The target was a MoaD/ThiS family protein from Pedobacter.

Target sequence: MKIKMYAVLKDYFPNTLEIASDIKAISELQKVLEDQNPSAKAILKLSRFAVDDAFVSLDFALKGGETISVIPPSSGG

Starting antibody Fv, numbered sequentially along each chain: VH: QVQLQHSGGGLEQPGGSLRISCAASGFNLDDFDTSWVRQAPGKGLQWVSTILSGDDSTHYADSVRGRFTVSRDTSKNMVYLQMNSLRVEDTALYYCVKLNSDESFWGQGTLVTVSS VL: DIQMTQSPATLSVSPGETVTLSCRASQSVSKYLAWYRHKAGQAPMILVSGASKLASGAPARFSGSGYGTEFTLTITSLQSEDFAVYYCLQILYIPLTFGQGTKVEVK

Backbone model:
């Protein structure tokens, strides 16, 4: 599973993060990112997640192998 | 039923080459990351390489980078580890492993011995 | 790379005892920690996945706990097959990393 960081999120995370774990939902991914860098918690809560160029909800189910984009709020940037 | 069957192990000399393989049945290797893990005599478990399911990216432990190549043949549902420039310290029992589930599928492994 | 440190290195105990093994990660791996039992001459057996979920086919005497950087495996009422080496494995980040193992041996 490959995670792409956008805009200000690149200050908190590598531009691309590779995760081998079997994460089942976007909400789990959000928690993993918060655990990795707690100072990003506020901006992550305001960020949106996209799978295959479409924004998805936090309960979106993951199968593994997806590429996920993490997009911070444009005005919060 | 899910199975991983290993083949290709054996004895080689330092500097030699060997290819080991793992055949999956009961599931598609395309759907999962596949890892090679080894255990040298008297040592703990060591991660060797992974091939990712999504984009087939490959990753290697520093001790094998540039010498080992992991690959997948999806039409045969097989994973391979090509081992070149073998060293005595590569002597180990090698496991092909599906690590991203609540069930671990290690198989019996295949023994690679590198000795002059 | 994430270092996984297990303690103790060796534990000498009698059958029927309850023991706790520790695993520490150098940075957070959230819940993505597995425990394995490895007896000589056999493939490793998964005991716990997701830090605390008893794996399919693992005996009920095993339990795991922890989150982030600190994890434990508890074995209640040790059986003869439990005298083995135990490994923790973080499966969140590449490269995947094992702890160095804890050997549980008969006293």
């Amino acid at each position: 599973m490959k995670i792409k960081m956008y805009a200000v999120l690149k200050d908190y995370f590598p531009n691309t993060l590779e995760i081998a774990s079997d994460i089942k939902a976007i909400s789990e991914l959000q928690k993993v990112l918060e655990d990795q860098n707690p100072s990003a918690k506020a901006i992550l809560k305001l960020s949106r997640f996209a799978v295959d160029d479409a924004f998805v909800s936090l309960d979106f189910a993951l199968k593994g192998g997806e590429t996920i984009s993490v997009i911070p709020p444009s005005s919060g940037g | 039923q899910v199975q991983l069957q290993h083949s290709g192990g054996g004895l080689e000399q330092p500097g030699g080459s060997l290819r080991i393989s793992c055949a999956a049945s009961g599931f598609n290797l395309d759907d999962f990351d596949t890892s090679w893990v080894r255990q040298a005599p008297g040592k703990g478990l060591q991660w060797v390489s992974t091939i990712l399911s999504g984009d087939d990216s490959t990753h290697y432990a520093d001790s094998v980078r540039g010498r080992f190549t992991v690959s997948r043949d999806t039409s045969k549902n097989m994973v391979y580890l090509q081992m070149n420039s073998l060293r005595v310290e590569d002597t180990a029992l090698y496991y092909c492993v599906k690590l991203n589930s609540d069930e671990s599928f290690w198989g019996q492994g295949t023994l690679v011995t590198v000795s002059s | 790379d994430i270092q996984m440190t297990q303690s103790p290195a060796t534990l000498s105990v009698s059958p029927g005892e309850t023991v706790t093994l520790s695993c520490r990660a150098s940075q957070s791996v959230s819940k993505y920690l597995a425990w394995y039992r490895h007896k000589a001459g056999q493939a490793p057996m998964i005991l716990v996945s997701g830090a605390s979920k008893l794996a399919s086919g693992a005996p009920a005497r095993f339990s795991g706990s922890g989150y982030g950087t600190e994890f434990t495996l508890t074995i209640t009422s040790l059986q003869s097959e439990d005298f083995a080496v135990y490994y923790c494995l973080q499966i969140l980040y590449i490269p995947l990393t094992f702890g160095q193992g804890t050997k549980v041996e008969v006293k």

However plausible they look, the structures and binding effects described here were computed, and none was measured.

## Mutant 1

After light S28→N and light I94→N, the binder was predicted to hold the target more loosely than the starting design did. Light N28 traded packing against target D35 for hydrogen bonds to the D35 backbone and Q36, while light N94 still lay against target A20. A polar amide may have suited that alanine's methyl less well than isoleucine had.

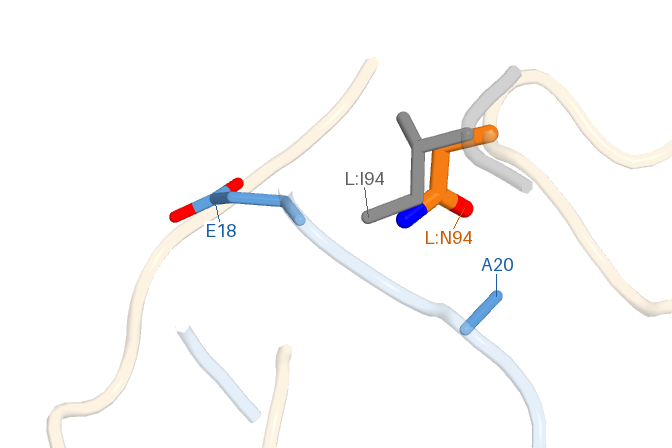
Light I94→N beside target E18 and A20, with the old side chain gray, the new one orange and target residues blue. The close-ups each come from a single predicted structure, whose polar contacts are dashed; the text follows the consensus of the predictions, so the two can differ.

## Mutant 2

Under heavy S101→I and light I91→R, computed affinity fell steeply. Heavy S101 had only grazed target D22, whereas light I91 had made a main-chain hydrogen bond with target S21. The mutant could not be placed reliably, leaving the cause unclear.

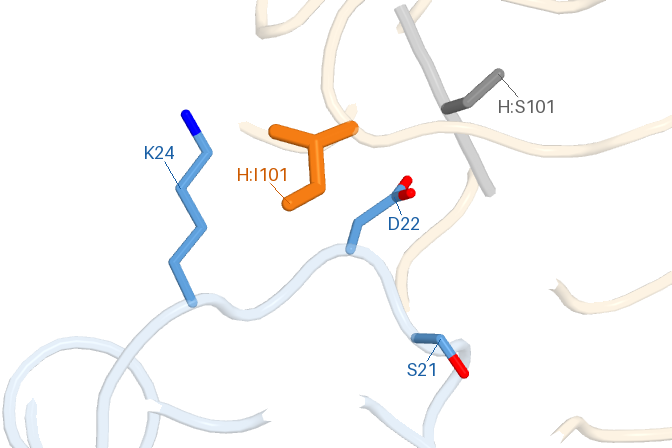
Heavy S101→I with target S21, D22 and K24.

## Mutant 3

For light I91→N and light Y93→L, predicted binding was up, and this became the working design. Light N91 kept the backbone bond to target S21. Light L93 gave up the tyrosine's hydrogen bond to target Q36 and most of its contact with I19. However, light Q27 and the light S28 backbone now bonded to target Q36, and heavy N100 to the target A20 backbone. The smaller leucine may have let neighbouring loops settle closer.

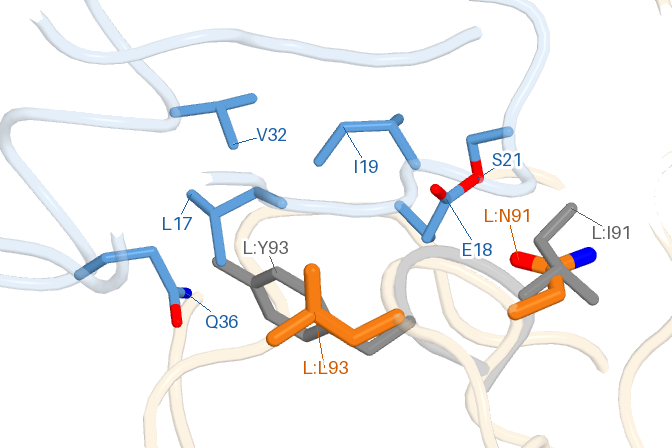
Light Y93→L and I91→N with target L17, E18, I19, S21, V32 and Q36.

## Mutant 4

Carrying heavy D33→N and S101→G plus light N91→Y and I94→M, the binder attached more firmly in the model, and all four swaps were kept. Light Y91 added packing against target S21 to its backbone bond, a plausible source of the gain, though no swap was isolated. Light M94 preserved the contacts with target E18 and A20. Both new heavy residues merely brushed the target, and heavy N100 lost its hydrogen bond.

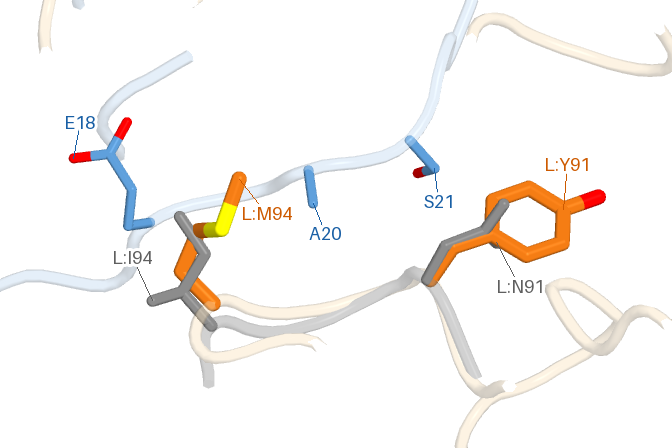
Light I94→M and N91→Y with target E18, A20 and S21.

## Mutant 5

According to the prediction, heavy G101→R and light L92→S made the binder worse at holding the target. The arginine found no stable partner. Light S92 retained the backbone bond to target A20 but no longer covered V32, suggesting that the leucine's hydrophobic contact mattered.

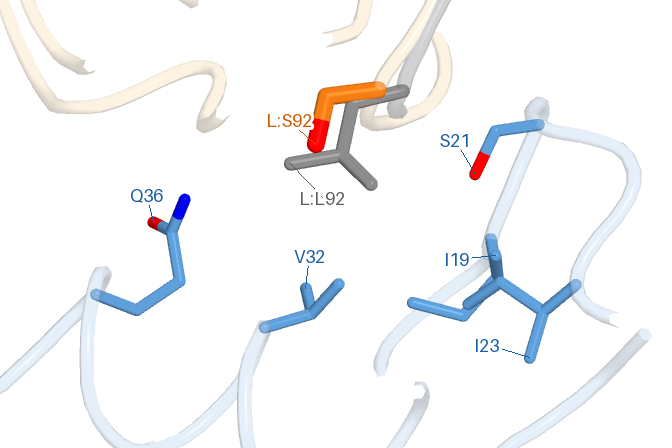
Light L92→S with target I19, S21, I23, V32 and Q36.

## Mutant 6

Against the working design, the mutant with light L92→D and L93→M ranked far lower for predicted binding. The leucines had rested on target V32 and I19, respectively. No dependable pose emerged, but a carboxylate would probably be costly to bury against that nonpolar patch.

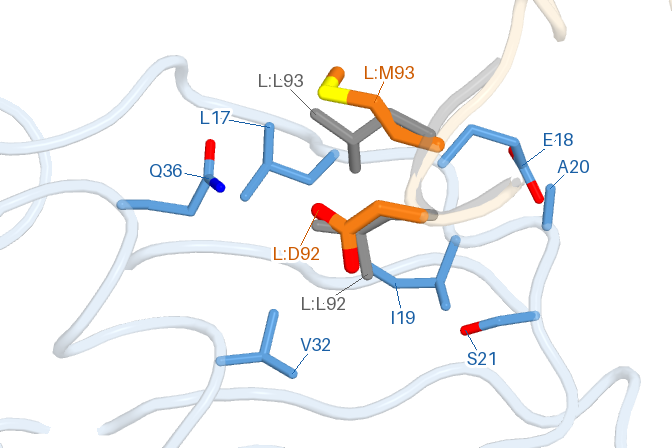
Light L92→D and L93→M, overlaid on the working design's pose, with nearby target residues including I19, A20 and V32.

## Mutant 7

After heavy N33→L and G101→T with light S28→D and Y32→H, the modelled grip was much looser than the working design's. Light S28 had touched target D35 and Q36, and light Y32 had covered target S21 and I23. The new arrangement was uncertain, so repulsion between light D28 and target D35 was only a possibility.

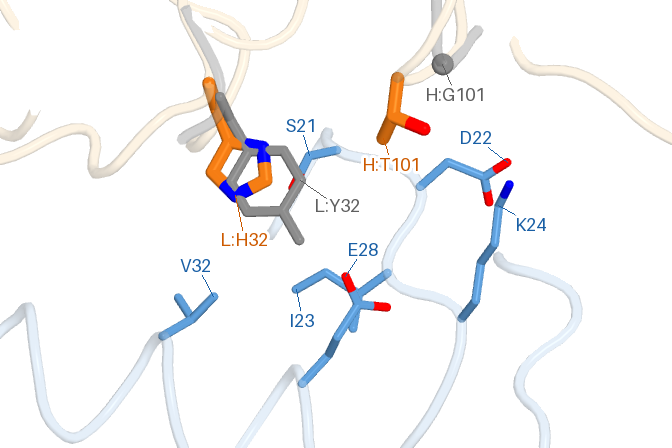
Light Y32→H and heavy G101→T with target S21, D22, I23, K24, E28 and V32.

## Mutant 8

Under heavy D55→Y and light L92→W, expected affinity moved downward. Both rings added packing, heavy Y55 against target G65 and E66, and light W92 against target I19 and Q36 as well as V32. Although light S28 gained a bond to target Q36, light Q27 lost its own, and light S28 and S30 lost their contacts with target D35. The bulky indole may have crowded CDR-L1.

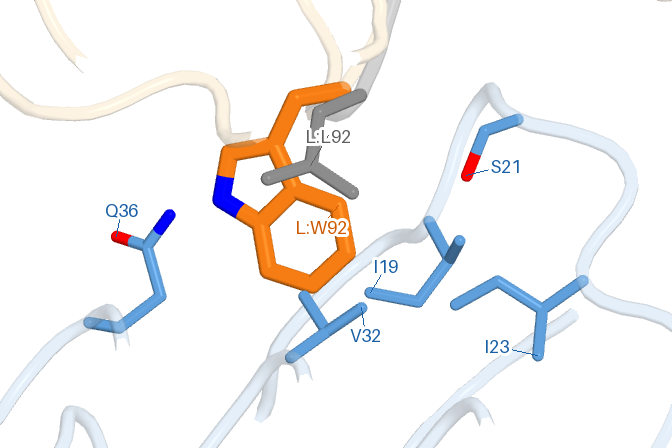
Light L92→W with target I19, S21, I23, V32 and Q36.

## Mutant 9

The computed call for light S30→V, Y91→Q, L93→H and M94→L was that binding was sharply down. Valine lacked the hydroxyl with which light S30 had bonded to target D35, and the other swaps altered residues lying along target E18 to S21. Without a trustworthy pose, their effects could not be traced.

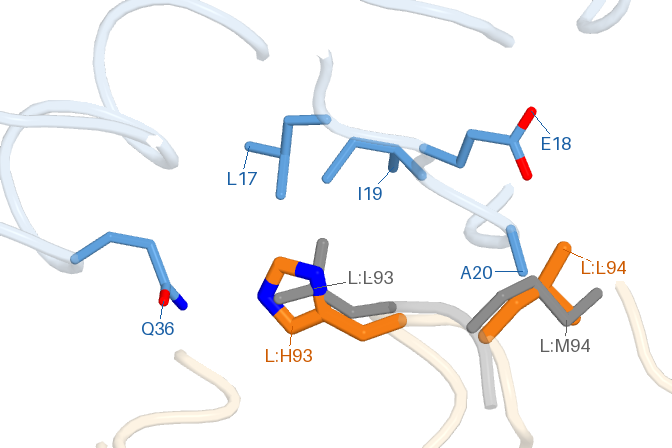
Light L93→H and M94→L with target L17, E18, I19, A20 and Q36.

## Mutant 10

Carrying light S28→I and Y32→N, the binder was predicted to attach about as firmly, and the working design stayed unchanged. Light I28 kept the serine's contacts. Light N32 left target I23 but gained a hydrogen bond to S21, and light L92 reached target I19. These gains perhaps offset the loss of the light Q27 bond to target Q36 and of some contacts with target E18.

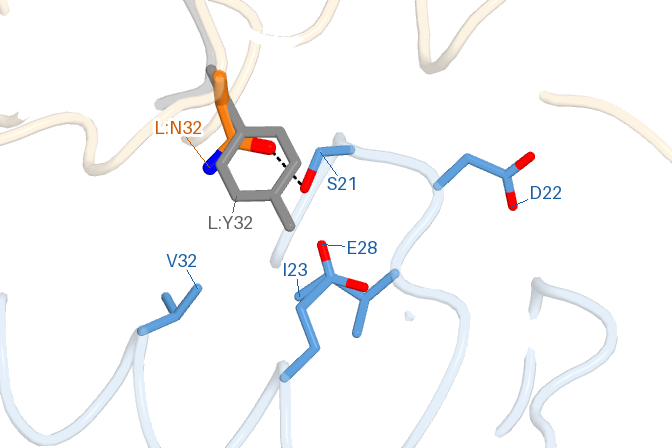
Light Y32→N with target S21, D22, I23, E28 and V32.

## Mutant 11

In the prediction, heavy D55→P and light S30→R left the binder far worse at holding the target. Light R30 replaced the serine's hydrogen bond with salt bridges to target E28 and D35 and packing on V32, but light Y67 lost both its bond and its packing with target D35. Heavy P55, like the aspartate, only skimmed target G65. Displacing the tyrosine, or straining CDR-H2 with proline, may have outweighed the charge pairing.

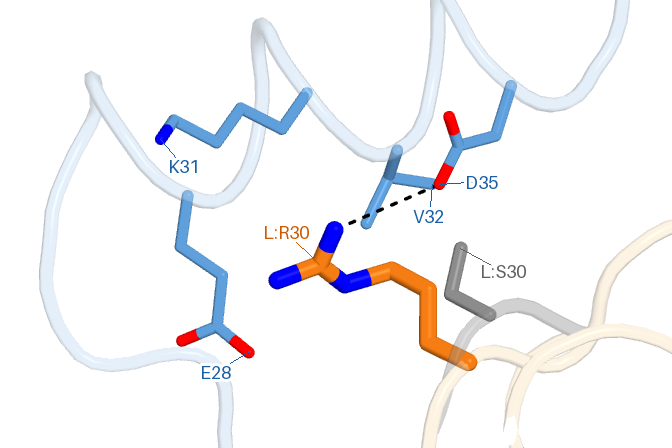
Light S30→R with target E28, K31, V32 and D35.

## Mutant 12

Compared with the working design, heavy G101→S with light S52→T, Y91→I and L93→Y ranked lower for modelled binding. Heavy S101 bonded to target D22 and light Y93 to target Q36, while light T52 made no lasting contact. However, light I91 lacked the ring's packing on target S21, and light M94 lost its backbone bond and packing with target E18. The new bonds apparently did not repay those losses.

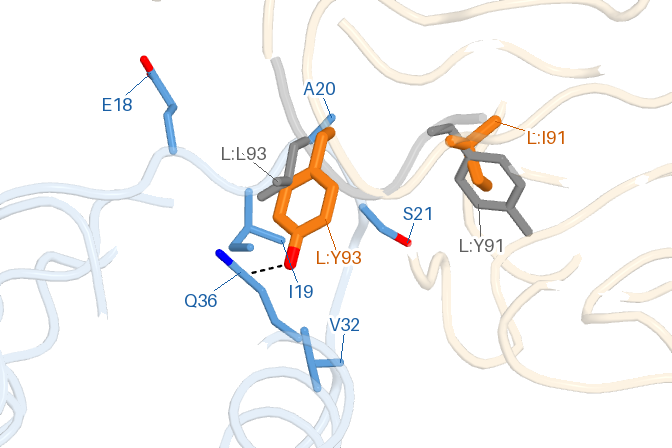
Light L93→Y and Y91→I with target E18, I19, A20, S21, V32 and Q36.

## Mutant 13

After heavy L52→E and light A51→G, the binder was expected to hold on more tightly, and both swaps entered the working design. Where the leucine had just brushed target M1 and E18, heavy E52 hydrogen-bonded to the M1 backbone, despite the like charge of E18 nearby. That bond probably helped, although light G51, with no steady contact, could have acted indirectly.

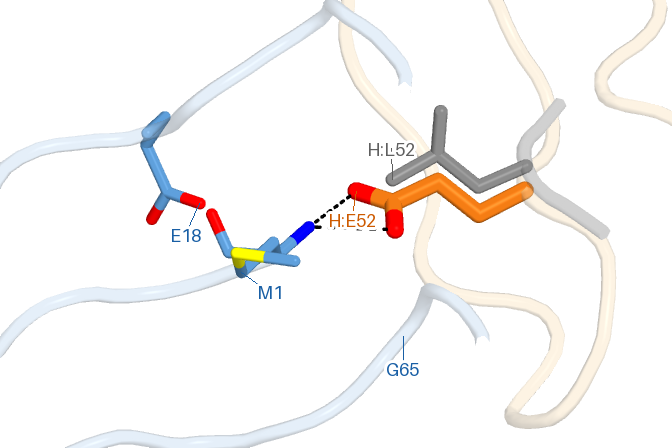
Heavy L52→E with target M1, E18 and G65.

## Mutant 14

Under heavy N33→H with light L92→G, L93→F and L96→N, predicted affinity plunged. The three light leucines had covered target V32, I19 and A20, respectively. Disrupting that hydrophobic packing was a likely cause, but the complex was too uncertain to confirm it.

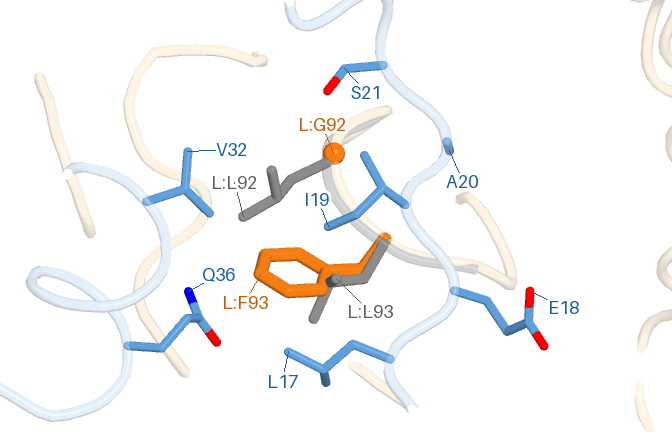
Light L93→F and L92→G, overlaid on the working design's pose, with nearby target residues including I19, A20 and V32.

## Mutant 15

For light S30→F, Y91→N, L92→F and L96→I, computed binding was far down. CDR-L3 kept its backbone bonds, and the heavy chain even gained contacts. Light F30, however, packed on target D35 without the serine's hydrogen bond, while light Q27 lost its bond to target Q36 and light S28 its packing on target D35. Both phenyl rings pressed on target V32, possibly overcrowding that face of the helix.

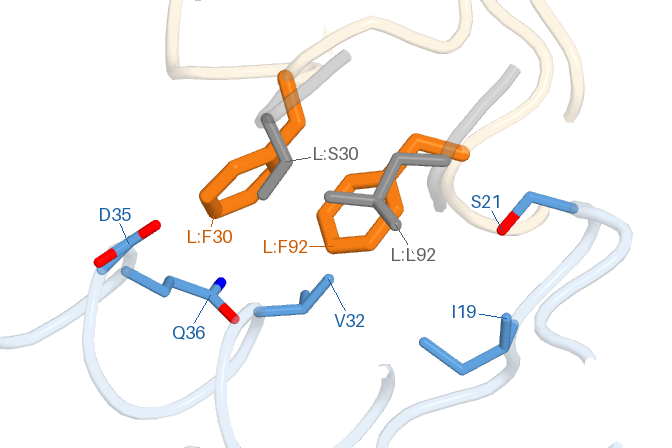
Light L92→F and S30→F with target I19, S21, V32, D35 and Q36.

## Mutant 16

Carrying heavy E52→L and N100→K with light V29→S and L96→G, the binder was modelled as attaching much less firmly. None of the new residues kept a steady contact. Heavy L52 lost the bond to target M1, light G96 the packing on target A20, and light Q27 its bond to target Q36. Together, these losses probably outweighed new packing of light Y67 against target K31.

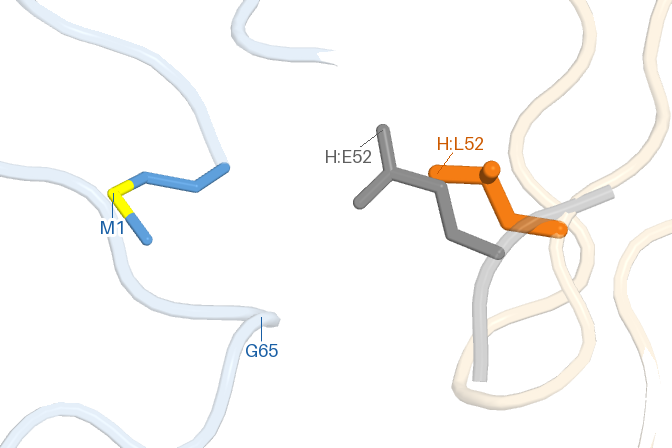
Heavy E52→L with target M1 and G65.

## What the target wanted

The best design was mutant 13, with a confidently modelled interface and far better predicted binding than the start. It carried heavy D33→N, L52→E and S101→G, and light A51→G, I91→Y, Y93→L and I94→M.

Final sequence: VH: QVQLQHSGGGLEQPGGSLRISCAASGFNLDDFNTSWVRQAPGKGLQWVSTIESGDDSTHYADSVRGRFTVSRDTSKNMVYLQMNSLRVEDTALYYCVKLNGDESFWGQGTLVTVSS VL: DIQMTQSPATLSVSPGETVTLSCRASQSVSKYLAWYRHKAGQAPMILVSGGSKLASGAPARFSGSGYGTEFTLTITSLQSEDFAVYYCLQYLLMPLTFGQGTKVEVK

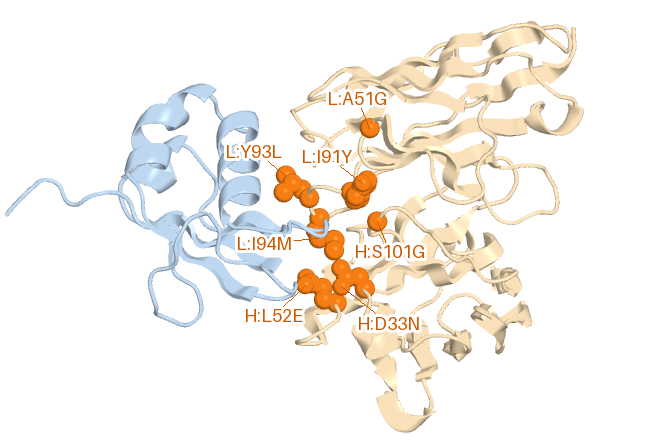
The whole final complex, with the target pale blue, the binder pale orange and side chains that differ from the start as orange spheres.

Swaps always came in groups, so preferences at single positions were inferences. The predictions favored a CDR-L3 bonded backbone to backbone with target E18, A20 and S21. Its preferred side chains were largely nonpolar: light Y91 on target S21, light L92 on target V32, light L93 on target I19, and light M94 and L96 around target A20.

On the target helix, they favored neutral hydrogen-bonding groups, with light S30 and Y67 at target D35, and light Q27 and the S28 backbone at target Q36. Light 28 and 32 tolerated isoleucine and asparagine together. The heavy chain contributed E52 as a polar partner for the target M1 backbone, and H59 against target E18.

The predictions disfavored mutants that put a small, charged or aromatic residue at light 92, or replaced light S30 or L96. Extra packing or salt bridges were no guarantee of better computed binding when they came at the expense of existing bonds to target D35 and Q36.